# Side-chain swaps in an antibody against a FlgD/Vpr Ig-like domain

A surface made of β-strands and short loops poses a mixed chemical problem. Its hydrophobic side chains favor being covered, but any charge or backbone polar group buried with them needs a partner to replace the water it loses. This was the problem set by the target, a FlgD/Vpr Ig-like domain-containing protein from the FCB group, for an antibody Fv.

Target sequence: MAVRYFPNPFNPETTIRYDLPEAGTVVLDIYNVSGQQLRSLVQEGQDAGEHVAIWDAQDNNGRPGSSGIYIYRLIVDGGTFSATQRMVLLK

Starting heavy and light chains: VH: DVQLVESGGGLVQPGGSRKLSCAASGFTFSSYDMHWVRQAPEKGLEWVAYIEKNGRLTYYADTVKGRFTISRDNPKNTLFLQMTSLRSEDTAMYYCARDIDSSTPLFGIMDVWGAGTTVTVSS VL: DIQLTQSPASLAVSLGQRVTISCRASESLLGVFGNNLQWYQQKPGQPPKLLIYAASNLESGVPARFSGSGSGTDFSLNIHPVEEDDIAMYFCQQSYTEHLTFGGGTKLEIK

Folding the sequences together gives this model.
């Protein structure tokens, strides 16, 4: 299972692409470097195949983030698969 | 054999400038964020600067902001610290350090360090 | 900036004893990915070496007699049994923010 985001760095949008080998429950969240959750992008069951989530650099309340390091975390089926990656926002 | 080797230290007058280099080998340099950390004689460690693996994001300690510039040349596997307006308080051993692999969710974990290079600022 | 207060500043122990070094943060270092607190060893004349990351994870190649514990604001590095090779300075370091800071250090000697 491959997960990537682009553009890198991004302003203000980035696309997170992942491929599910079989149907599963997906959770995709965005964090700051402190590990505080800023945004929930995906929390649902998804079919097998390629999926895309877009992050617009806003938290759950619509507040824009500053330039800096952010982390996405993808979890499938409660942790059967997980991936994290640092992302760079440049405004 | 993962290795970081600093160079470019020495004696410099107050108000002077100096550029430090850090040569990396034994790993894919362009895949790692990097830091400079310094240690004054008989004192503790002070983080100085950070640079993202593609050179696009930098952070500085308040004590050096506006005077020091971190940069990198990924094709040459080299990290730099350009220091200007040097003060006696900048006298220290300067270490370059590698940040942990970015596939982990954690930031600011320095898993490889060089042996350091000494900068002495005196009249 | 987050302040880290280490105690004691120095100590001397006999070979085989247990050592506990404390690090207190001015604010909680706990996030979703764990505690943003590292421990480093610096032997005389050498650069720092990573021992423990995220409060309790032992870095590869570090002897199991080193362990880390704590959460939030209060952290400890434990060494048991102490060996002669452990003569060093020990530093805690926070990575909760982009402005990294270190504790003041603890000097360990063998008496």
């Amino acid at each position: 299972m491959a997960v990537r985001y682009f553009p890198n760095p991004f302003n203000p949008e980035t696309t997170i692409r992942y491929d599910l080998p079989e149907a599963g429950t997906v959770v995709l969240d965005i964090y700051n470097v402190s590990g505080q959750q800023l945004r929930s992008l995906v929390q649902e069951g998804q079919d097998a195949g390629e999926h895309v989530a877009i992050w617009d650099a806003q938290d759950n309340n619509g507040r824009p983030g500053s330039s800096g390091i952010y982390i996405y975390r993808l979890i499938v089926d409660g942790g059967t698969f997980s991936a994290t990656q640092r992302m760079v926002l440049l405004k | 054999d993962v290795q970081l080797v600093e160079s470019g230290g020495g004696l410099v007058q107050p108000g002077g400038s100096r550029k430090l280099s850090c040569a990396a080998s034994g790993f894919t340099f362009s895949s790692y964020d990097m830091h400079w950390v310094r240690q004054a004689p008989e004192k503790g460690l002070e983080w100085v600067a950070y640079i993202e693996k593609n050179g696009r994001l930098t952070y500085y300690a308040d004590t050096v902001k506006g005077r020091f510039t971190i940069s990198r040349d990924n094709p040459k596997n080299t990290l730099f610290l350009q220091m200007t307006s040097l003060r006696s308080e900048d006298t220290a051993m300067y270490y370059c350090a590698r940040d942990i692999d970015s596939s982990t969710p954690l930031f600011g974990i320095m898993d490889v360090w060089g042996a350091g290079t000494t900068v002495t600022v005196s009249s | 900036d987050i302040q880290l207060t280490q105690s004691p500043a120095s100590l001397a122990v006999s070979l085989g004893q247990r050592v506990t070094i404390s690090c207190r943060a001015s604010e909680s270092l706990l996030g979703v990915f764990g505690n943003n607190l590292q421990w480093y060893q610096q032997k005389p004349g050498q650069p720092p070496k990573l021992l423990i990351y995220a409060a309790s994870n032992l870095e590869s190649g570090v002897p199991a007699r080193f362990s880390g514990s704590g959460s939030g604001t209060d952290f400890s590095l434990n060494i048991h049994p102490v060996e002669e090779d452990d003569i060093a300075m020990y530093f805690c370091q926070q990575s909760y923010t982009e402005h990294l800071t270190f504790g003041g250090g603890t000097k360990l000697e063998i008496k």

Numbering runs sequentially along each chain, without an antibody numbering scheme, and binder residues are marked heavy or light. The structures and effects described came from a prediction model and may not reflect real binding.

At the start, heavy CDR-H2 lay over target Ile69 and Val88, CDR-H3 lay beside target Thr84 and Arg86, and the light chain met the target's Val33–Gly35 loop. Each round applied swaps to the best design so far, called the reference.

## Round 1: heavy Tyr50Leu + Ser103Arg + Thr104Lys, light Asn36Ser

Owing to these swaps, the complex was predicted to weaken greatly, and they were dropped. No reliable binding geometry emerged. Heavy Tyr50 had rested on target Ile69, and light Asn36 had grazed the target loop. Heavy 103 and 104 lay near target Thr84 and Arg86, so their new positive charges may have been repelled by the arginine.

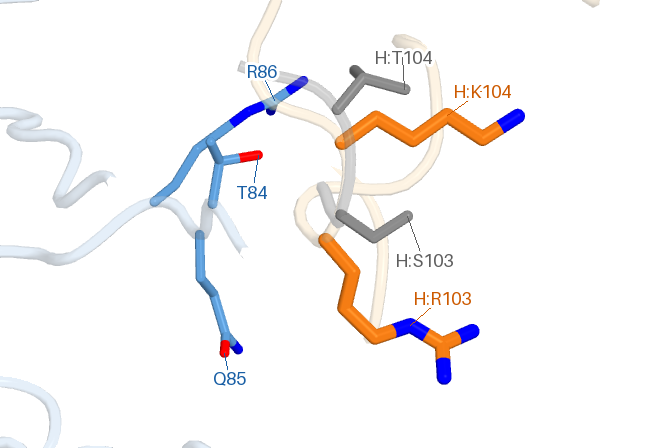
Heavy Ser103Arg + Thr104Lys by target Thr84, Gln85 and Arg86, with old side chains gray, new ones orange and target residues blue. Here and below, any dashes link polar atoms that lie close in one sampled model; the text goes by what most predictions agree on, which may be fewer bonds.

## Round 2: heavy Leu106Thr, light Gly31Leu

The modelled interaction suffered badly, and the starting design remained the reference. The variant could not be placed with confidence. Heavy Leu106 had hydrogen-bonded to target Arg86 through its backbone, while light Gly31 had skimmed target Ser34 and Gly35. Glycine permits turns that other residues resist, so CDR-L1 may have been distorted, though either swap could have been responsible.

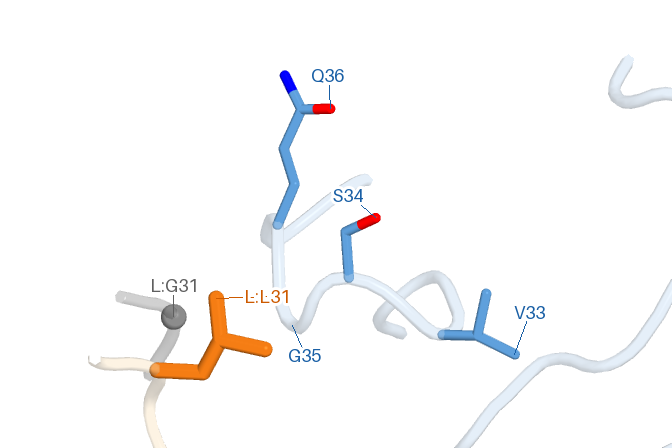
Light Gly31Leu beside target Val33, Ser34, Gly35 and Gln36.

## Round 3: heavy Thr104Ser, light Val32Ala

Adding this pair was expected to make binding tighter, and the variant became the reference. Light Ala32 kept valine's packing on target Tyr31 and Gly35 and its backbone hydrogen bond with Gly35. Heavy Ser104, like threonine, only brushed target Thr84 and Arg86. Removing β-branches may have eased the fit, but these unchanged contacts did not explain the gain.

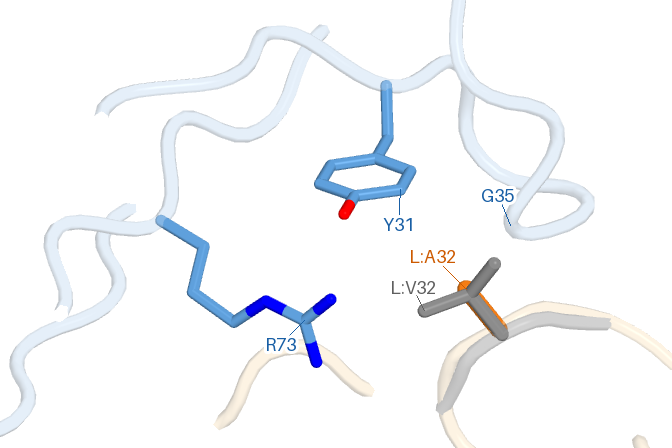
Light Val32Ala near target Tyr31, Gly35 and Arg73.

## Round 4: heavy Glu52Asp

Heavy Glu52Asp rendered the binder stickier toward the target in the model and was carried forward. Both acids lay against target Val88, and with aspartate, heavy Arg56 regained its packing on target Leu90. The shorter side chain perhaps let CDR-H2 settle more closely while keeping its charge.

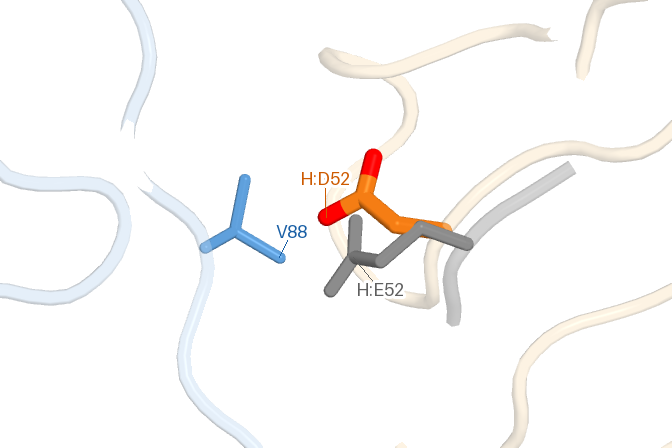
Heavy Glu52Asp next to target Val88.

## Round 5: heavy Ser102Asn + Pro105Asn, light Gly31Pro + Phe33Met

With the reference as the baseline, these swaps sharply lowered predicted affinity and were discarded. The model found no dependable arrangement. Light Phe33 had nestled among target Tyr31, Gly35, Ile71 and Arg73, heavy Pro105 had covered target Thr84, and heavy Ser102 had bonded to target Gln85 and Arg86. Losing an aromatic ring, removing one proline and introducing another could have upset both packing and loop shape.

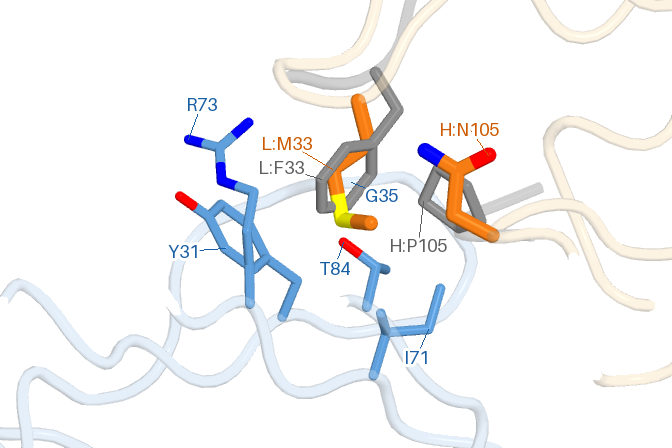
Light Phe33Met and heavy Pro105Asn with target Tyr31, Gly35, Ile71, Arg73 and Thr84.

## Round 6: heavy Arg56Tyr, light Ala32Ser

For the binder carrying this pair, computed association was on par with the reference, which stayed in place. Heavy Tyr56 covered target Pro9 and Leu90 as arginine had, suggesting that this position mainly supplied surface for packing. Light Ser32 exchanged packing on target Gly35 for an added hydrogen bond to its backbone, apparently an even trade.

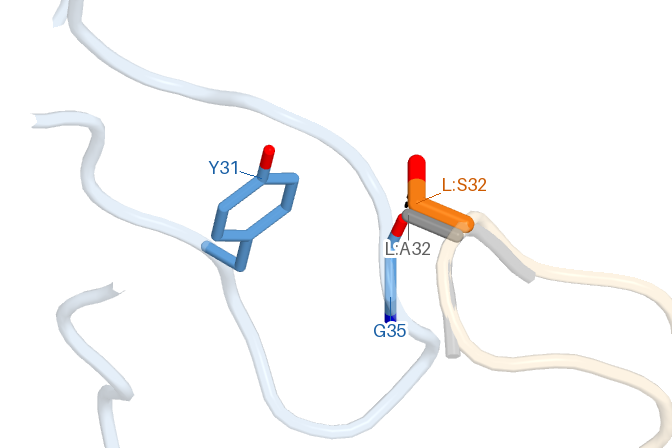
Light Ala32Ser beside target Tyr31 and Gly35.

## Round 7: heavy Asn54Lys

With heavy Asn54Lys, the complex was predicted to hold about as before, and the swap was not kept. Asparagine had scarcely reached target Asn8 and Pro9, whereas lysine hydrogen-bonded to the Asn8 backbone and leaned on Pro9. Ordering a flexible side chain and stripping away its water may have cost as much as those contacts returned.

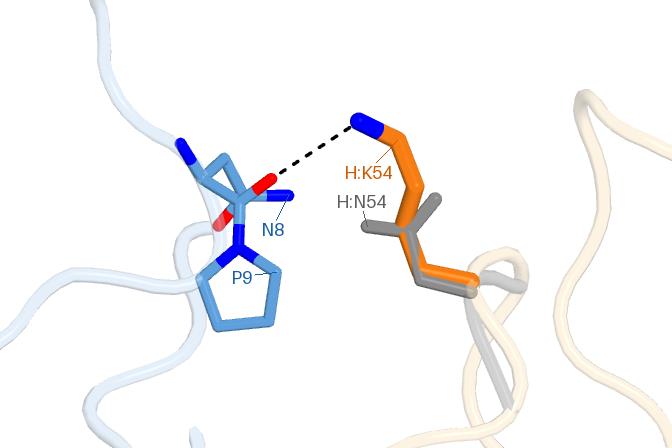
Heavy Asn54Lys near target Asn8 and Pro9.

## Round 8: light Phe33Tyr

The predicted interaction between the target and the light Phe33Tyr variant suffered severely, so phenylalanine stayed. Of the target residues that had surrounded the ring, tyrosine kept Arg73 but lost Tyr31, Gly35 and Ile71. Light Tyr96 also lost its backbone hydrogen bond to target Ser34. The added hydroxyl probably found neither room nor a partner in this largely nonpolar niche and displaced the ring.

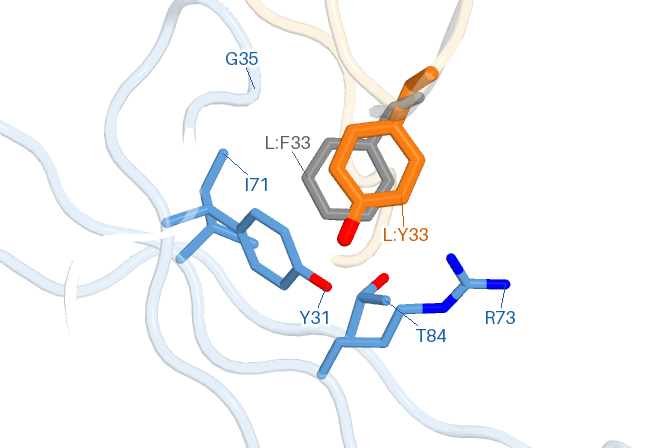
Light Phe33Tyr with target Tyr31, Gly35, Ile71, Arg73 and Thr84.

## Round 9: heavy Ser103Gly + Phe107Met

Adding these swaps was expected to make binding weaker, and they were set aside. Heavy Gly103 preserved the backbone hydrogen bond to target Thr84. Heavy Met107 covered target Val33 and Ile69 as phenylalanine had, and also reached Arg86. The contacts therefore did not account for the decline, although both replacements were more flexible and may have been costlier to hold still.

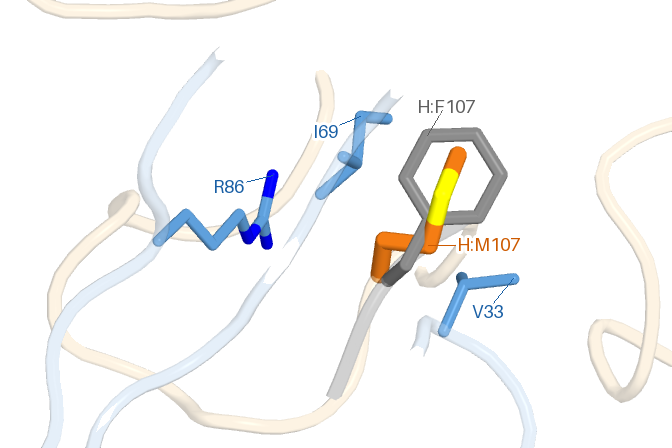
Heavy Phe107Met among target Val33, Ile69 and Arg86.

## Round 10: heavy Tyr59Ser, light Tyr96Trp

This pair left the modelled binder far less sticky toward the target and was not retained. Heavy Ser59 lost tyrosine's packing on target Ile69. Light Trp96 kept its hold on target Ser34 and extended to Gln36. Light Asn36 and Glu98 gained hydrogen bonds to the target backbone, and Glu98 met Ile69, but light Ala32 slipped off target Gly35. The new contacts seemingly could not repay the lost aromatic cover, the shifted light chain, or both.

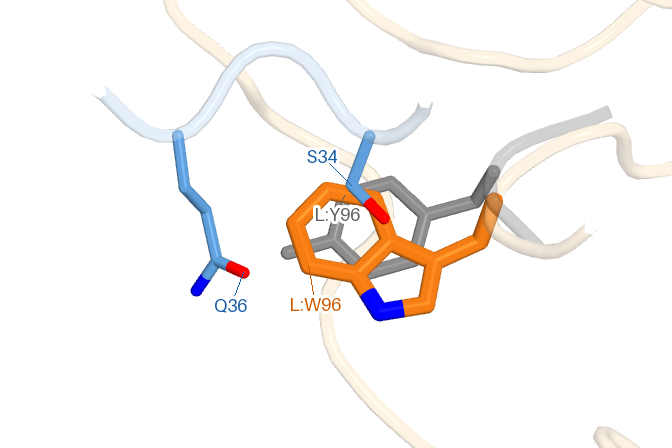
Light Tyr96Trp beside target Ser34 and Gln36.

## Round 11: heavy Asp33Lys + Asp52Tyr

Against the reference, these swaps cut predicted affinity steeply and were dropped. No trustworthy complex was obtained. Heavy Asp33 had formed a salt bridge with target Arg86, so lysine would have replaced attraction with repulsion. Tyrosine at heavy 52 also removed an acid and may have crowded target Val88.

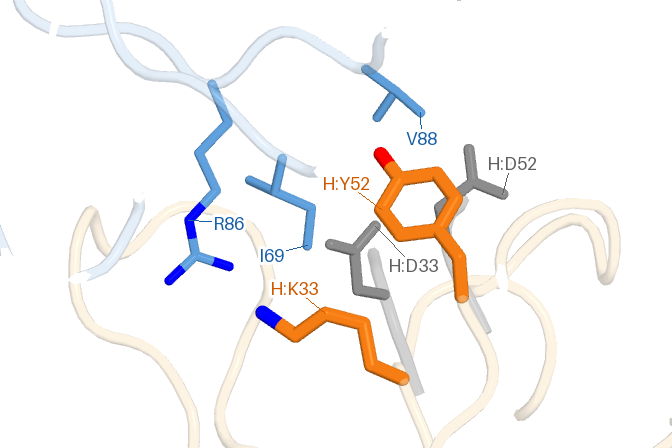
Heavy Asp52Tyr + Asp33Lys near target Ile69, Arg86 and Val88.

## Round 12: heavy Ser102Leu

For the binder carrying heavy Ser102Leu, predicted association roughly matched the reference, which was retained. Leucine gave up serine's side-chain hydrogen bond to target Gln85 but kept the backbone bonds to Gln85 and Arg86 and the packing on Arg86. Heavy Phe107 also came to rest on that arginine. The main chain appeared to matter more here than the hydroxyl.

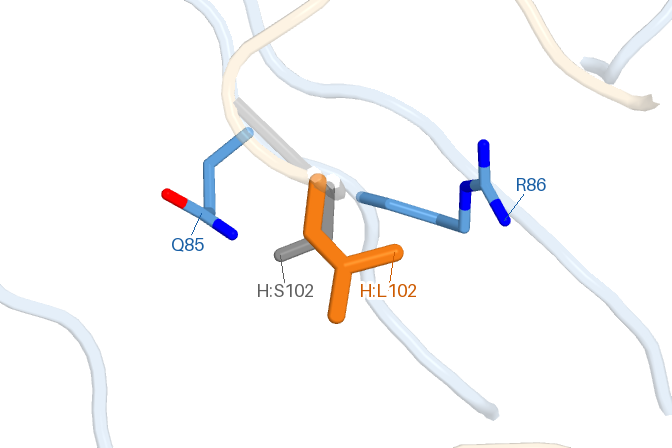
Heavy Ser102Leu against target Gln85 and Arg86.

## Round 13: heavy Ser102Trp + Phe107Asn, light Ala32Val + Tyr96Gln

Owing to these swaps, the computed complex weakened greatly, and none was kept. Heavy Trp102 lay on target Arg86 and Val88 but lost the hydrogen bonds that serine had made. Heavy Asn107 left target Ile69, light Val32 stopped packing on target Gly35, and light Gln96 lost the backbone bond to target Ser34. Heavy Asp101 gained a bond to target Arg86, but heavy Asp52, Leu57 and Ser103 all lost contacts. The bulky indole may have pried CDR-H3 away, though its effect was not isolated.

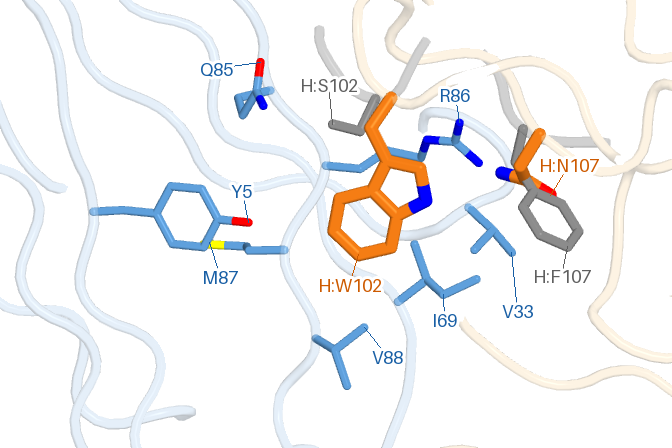
Heavy Ser102Trp + Phe107Asn with target Val33, Ile69, Gln85, Arg86 and Val88.

## Round 14: heavy Asp52Asn, light Phe33Trp

The modelled interaction suffered heavily, leaving the reference unchanged. Light Trp33 touched the same target residues as phenylalanine, and light Tyr96 gained a hydrogen bond to target Gln36. However, heavy Asn52 drew back from target Val88, and heavy Ser102 lost its backbone bond to target Gln85. The lost charge, the larger ring or both could have been to blame.

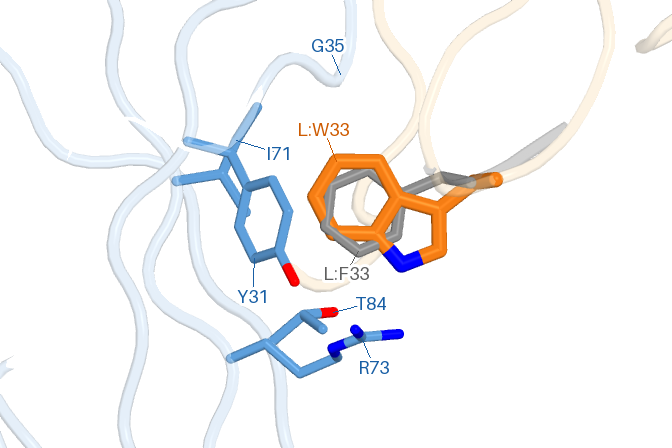
Light Phe33Trp among target Tyr31, Gly35, Ile71, Arg73 and Thr84.

## Round 15: heavy Ile100Thr + Ser102Leu + Ile109Val, light Asn36Leu

Adding these swaps was expected to tighten binding, and all were carried forward. Heavy Ile100 had only grazed target Arg86 in the reference, but Thr100 bonded to it through the backbone, as did heavy Asp101 and Ser104. In exchange, the arginine lost its salt bridge with heavy Asp33 and its bond to heavy Leu106. Light Leu36 packed on target Ser34, which asparagine had merely brushed, and heavy 109 stayed out of contact.

Heavy Leu102 kept its backbone bonds. Since it had been neutral alone, the gain probably required the other swaps, perhaps by reshaping CDR-H3 around the arginine.

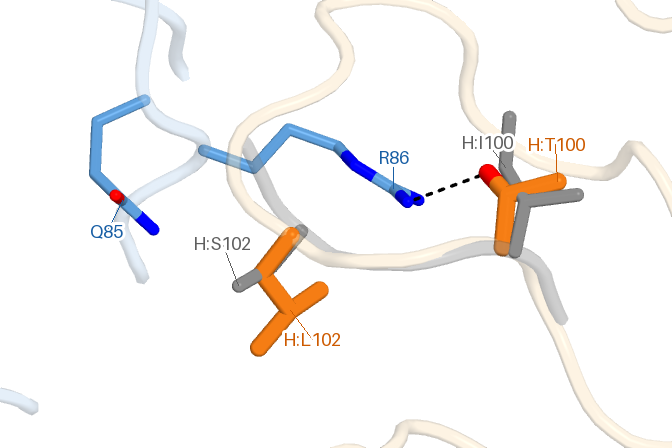
Heavy Ser102Leu + Ile100Thr beside target Gln85 and Arg86.

## Round 16: heavy Asp52Arg + Asp99Asn + Phe107Val, light Leu36Trp

These swaps made the binder much less sticky in the prediction and were discarded. Its position on the target became uncertain. Heavy Asp99 had supplied the remaining salt bridge to target Arg86, and neutralizing it while reversing the charge at heavy 52 plausibly disfavored that arginine. Heavy Val107 also offered less cover for target Val33 and Ile69, while light Trp36 may have crowded target Ser34.

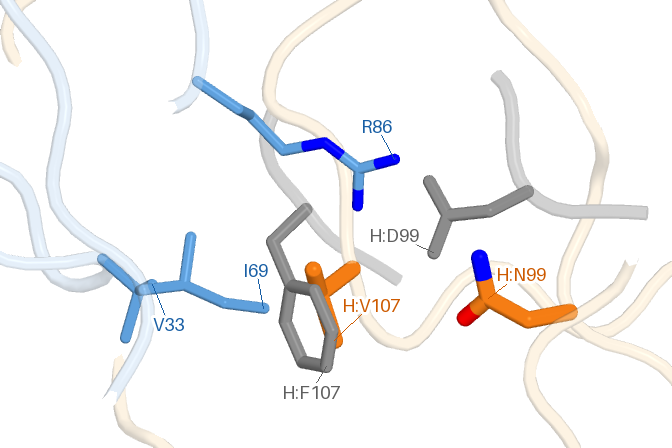
Heavy Phe107Val + Asp99Asn near target Val33, Ile69 and Arg86.

## Round 17: heavy Asn54Gly + Ser104Thr, light Ala32Phe + Leu36Asn

Relative to the reference, these swaps greatly lowered computed affinity and were not kept. In the reference, heavy Asn54 had engaged target Asn8 and Pro9, and heavy Ser104 had bonded to target Arg86. Neither replacement held a lasting contact. Light Phe32 additionally reached target Arg73, and light Asn36 traded packing on target Ser34 for a hydrogen bond.

Target Arg86 returned to heavy Asp33 and Leu106, while heavy Asp101 and Leu102 lost their backbone bonds to the target. Undoing that CDR-H3 arrangement may have outweighed the added contacts.

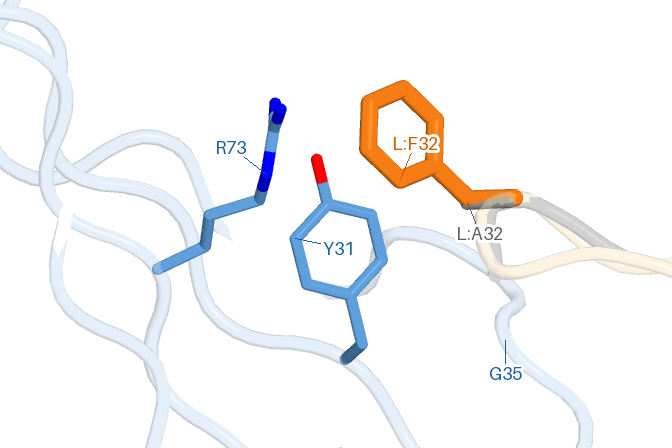
Light Ala32Phe near target Tyr31, Gly35 and Arg73.

## The final design

The best design overall came from round 15. It carried heavy Glu52Asp + Ile100Thr + Ser102Leu + Thr104Ser + Ile109Val and light Val32Ala + Asn36Leu. It was predicted to bind far better than the starting design, with a confidently modelled interface.

Final heavy and light chains: VH: DVQLVESGGGLVQPGGSRKLSCAASGFTFSSYDMHWVRQAPEKGLEWVAYIDKNGRLTYYADTVKGRFTISRDNPKNTLFLQMTSLRSEDTAMYYCARDTDLSSPLFGVMDVWGAGTTVTVSS VL: DIQLTQSPASLAVSLGQRVTISCRASESLLGAFGNLLQWYQQKPGQPPKLLIYAASNLESGVPARFSGSGSGTDFSLNIHPVEEDDIAMYFCQQSYTEHLTFGGGTKLEIK

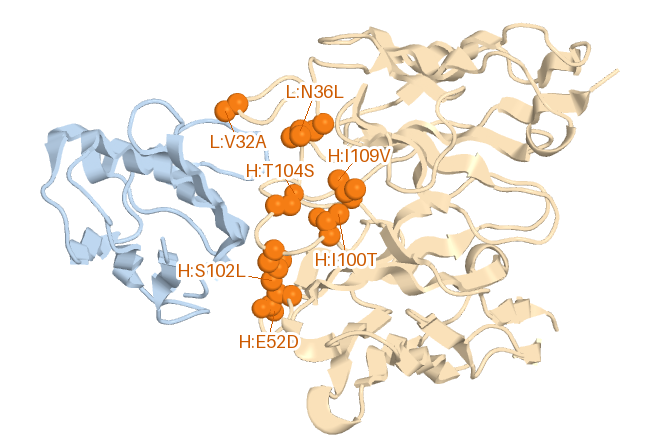
The whole final complex, with the target pale blue, the binder pale orange and side chains that differ from the start as orange spheres.

## What this target asked of a binder

The predictions favored a CDR-H3 whose backbone bonded along target Thr84–Arg86, with heavy Asp99 balancing the arginine's charge. The best loop had threonine at heavy 100, serine at 104 and leucine at 102, where serine also served. Variants that placed positive charge nearby or lost the backbone bonds at heavy 102 fared poorly.

Over target Ile69, the favored designs kept aromatic rings at heavy 50, 59 and 107, though none was tested alone. Beside target Val88, aspartate at heavy 52 outperformed glutamate. Heavy 54 and 56 were more tolerant, accepting lysine and tyrosine respectively.

On the light chain, the clearest preference was for phenylalanine at 33, against target Tyr31, Gly35, Ile71 and Arg73, where even an added hydroxyl was costly. Glycine at light 31, a small residue at 32, leucine at 36 and tyrosine at 96 accompanied the best predicted fit to the target loop. Overall, the predictions favored modest changes in size that preserved backbone pairing and nonpolar cover, and extra contacts alone were no guarantee of a gain.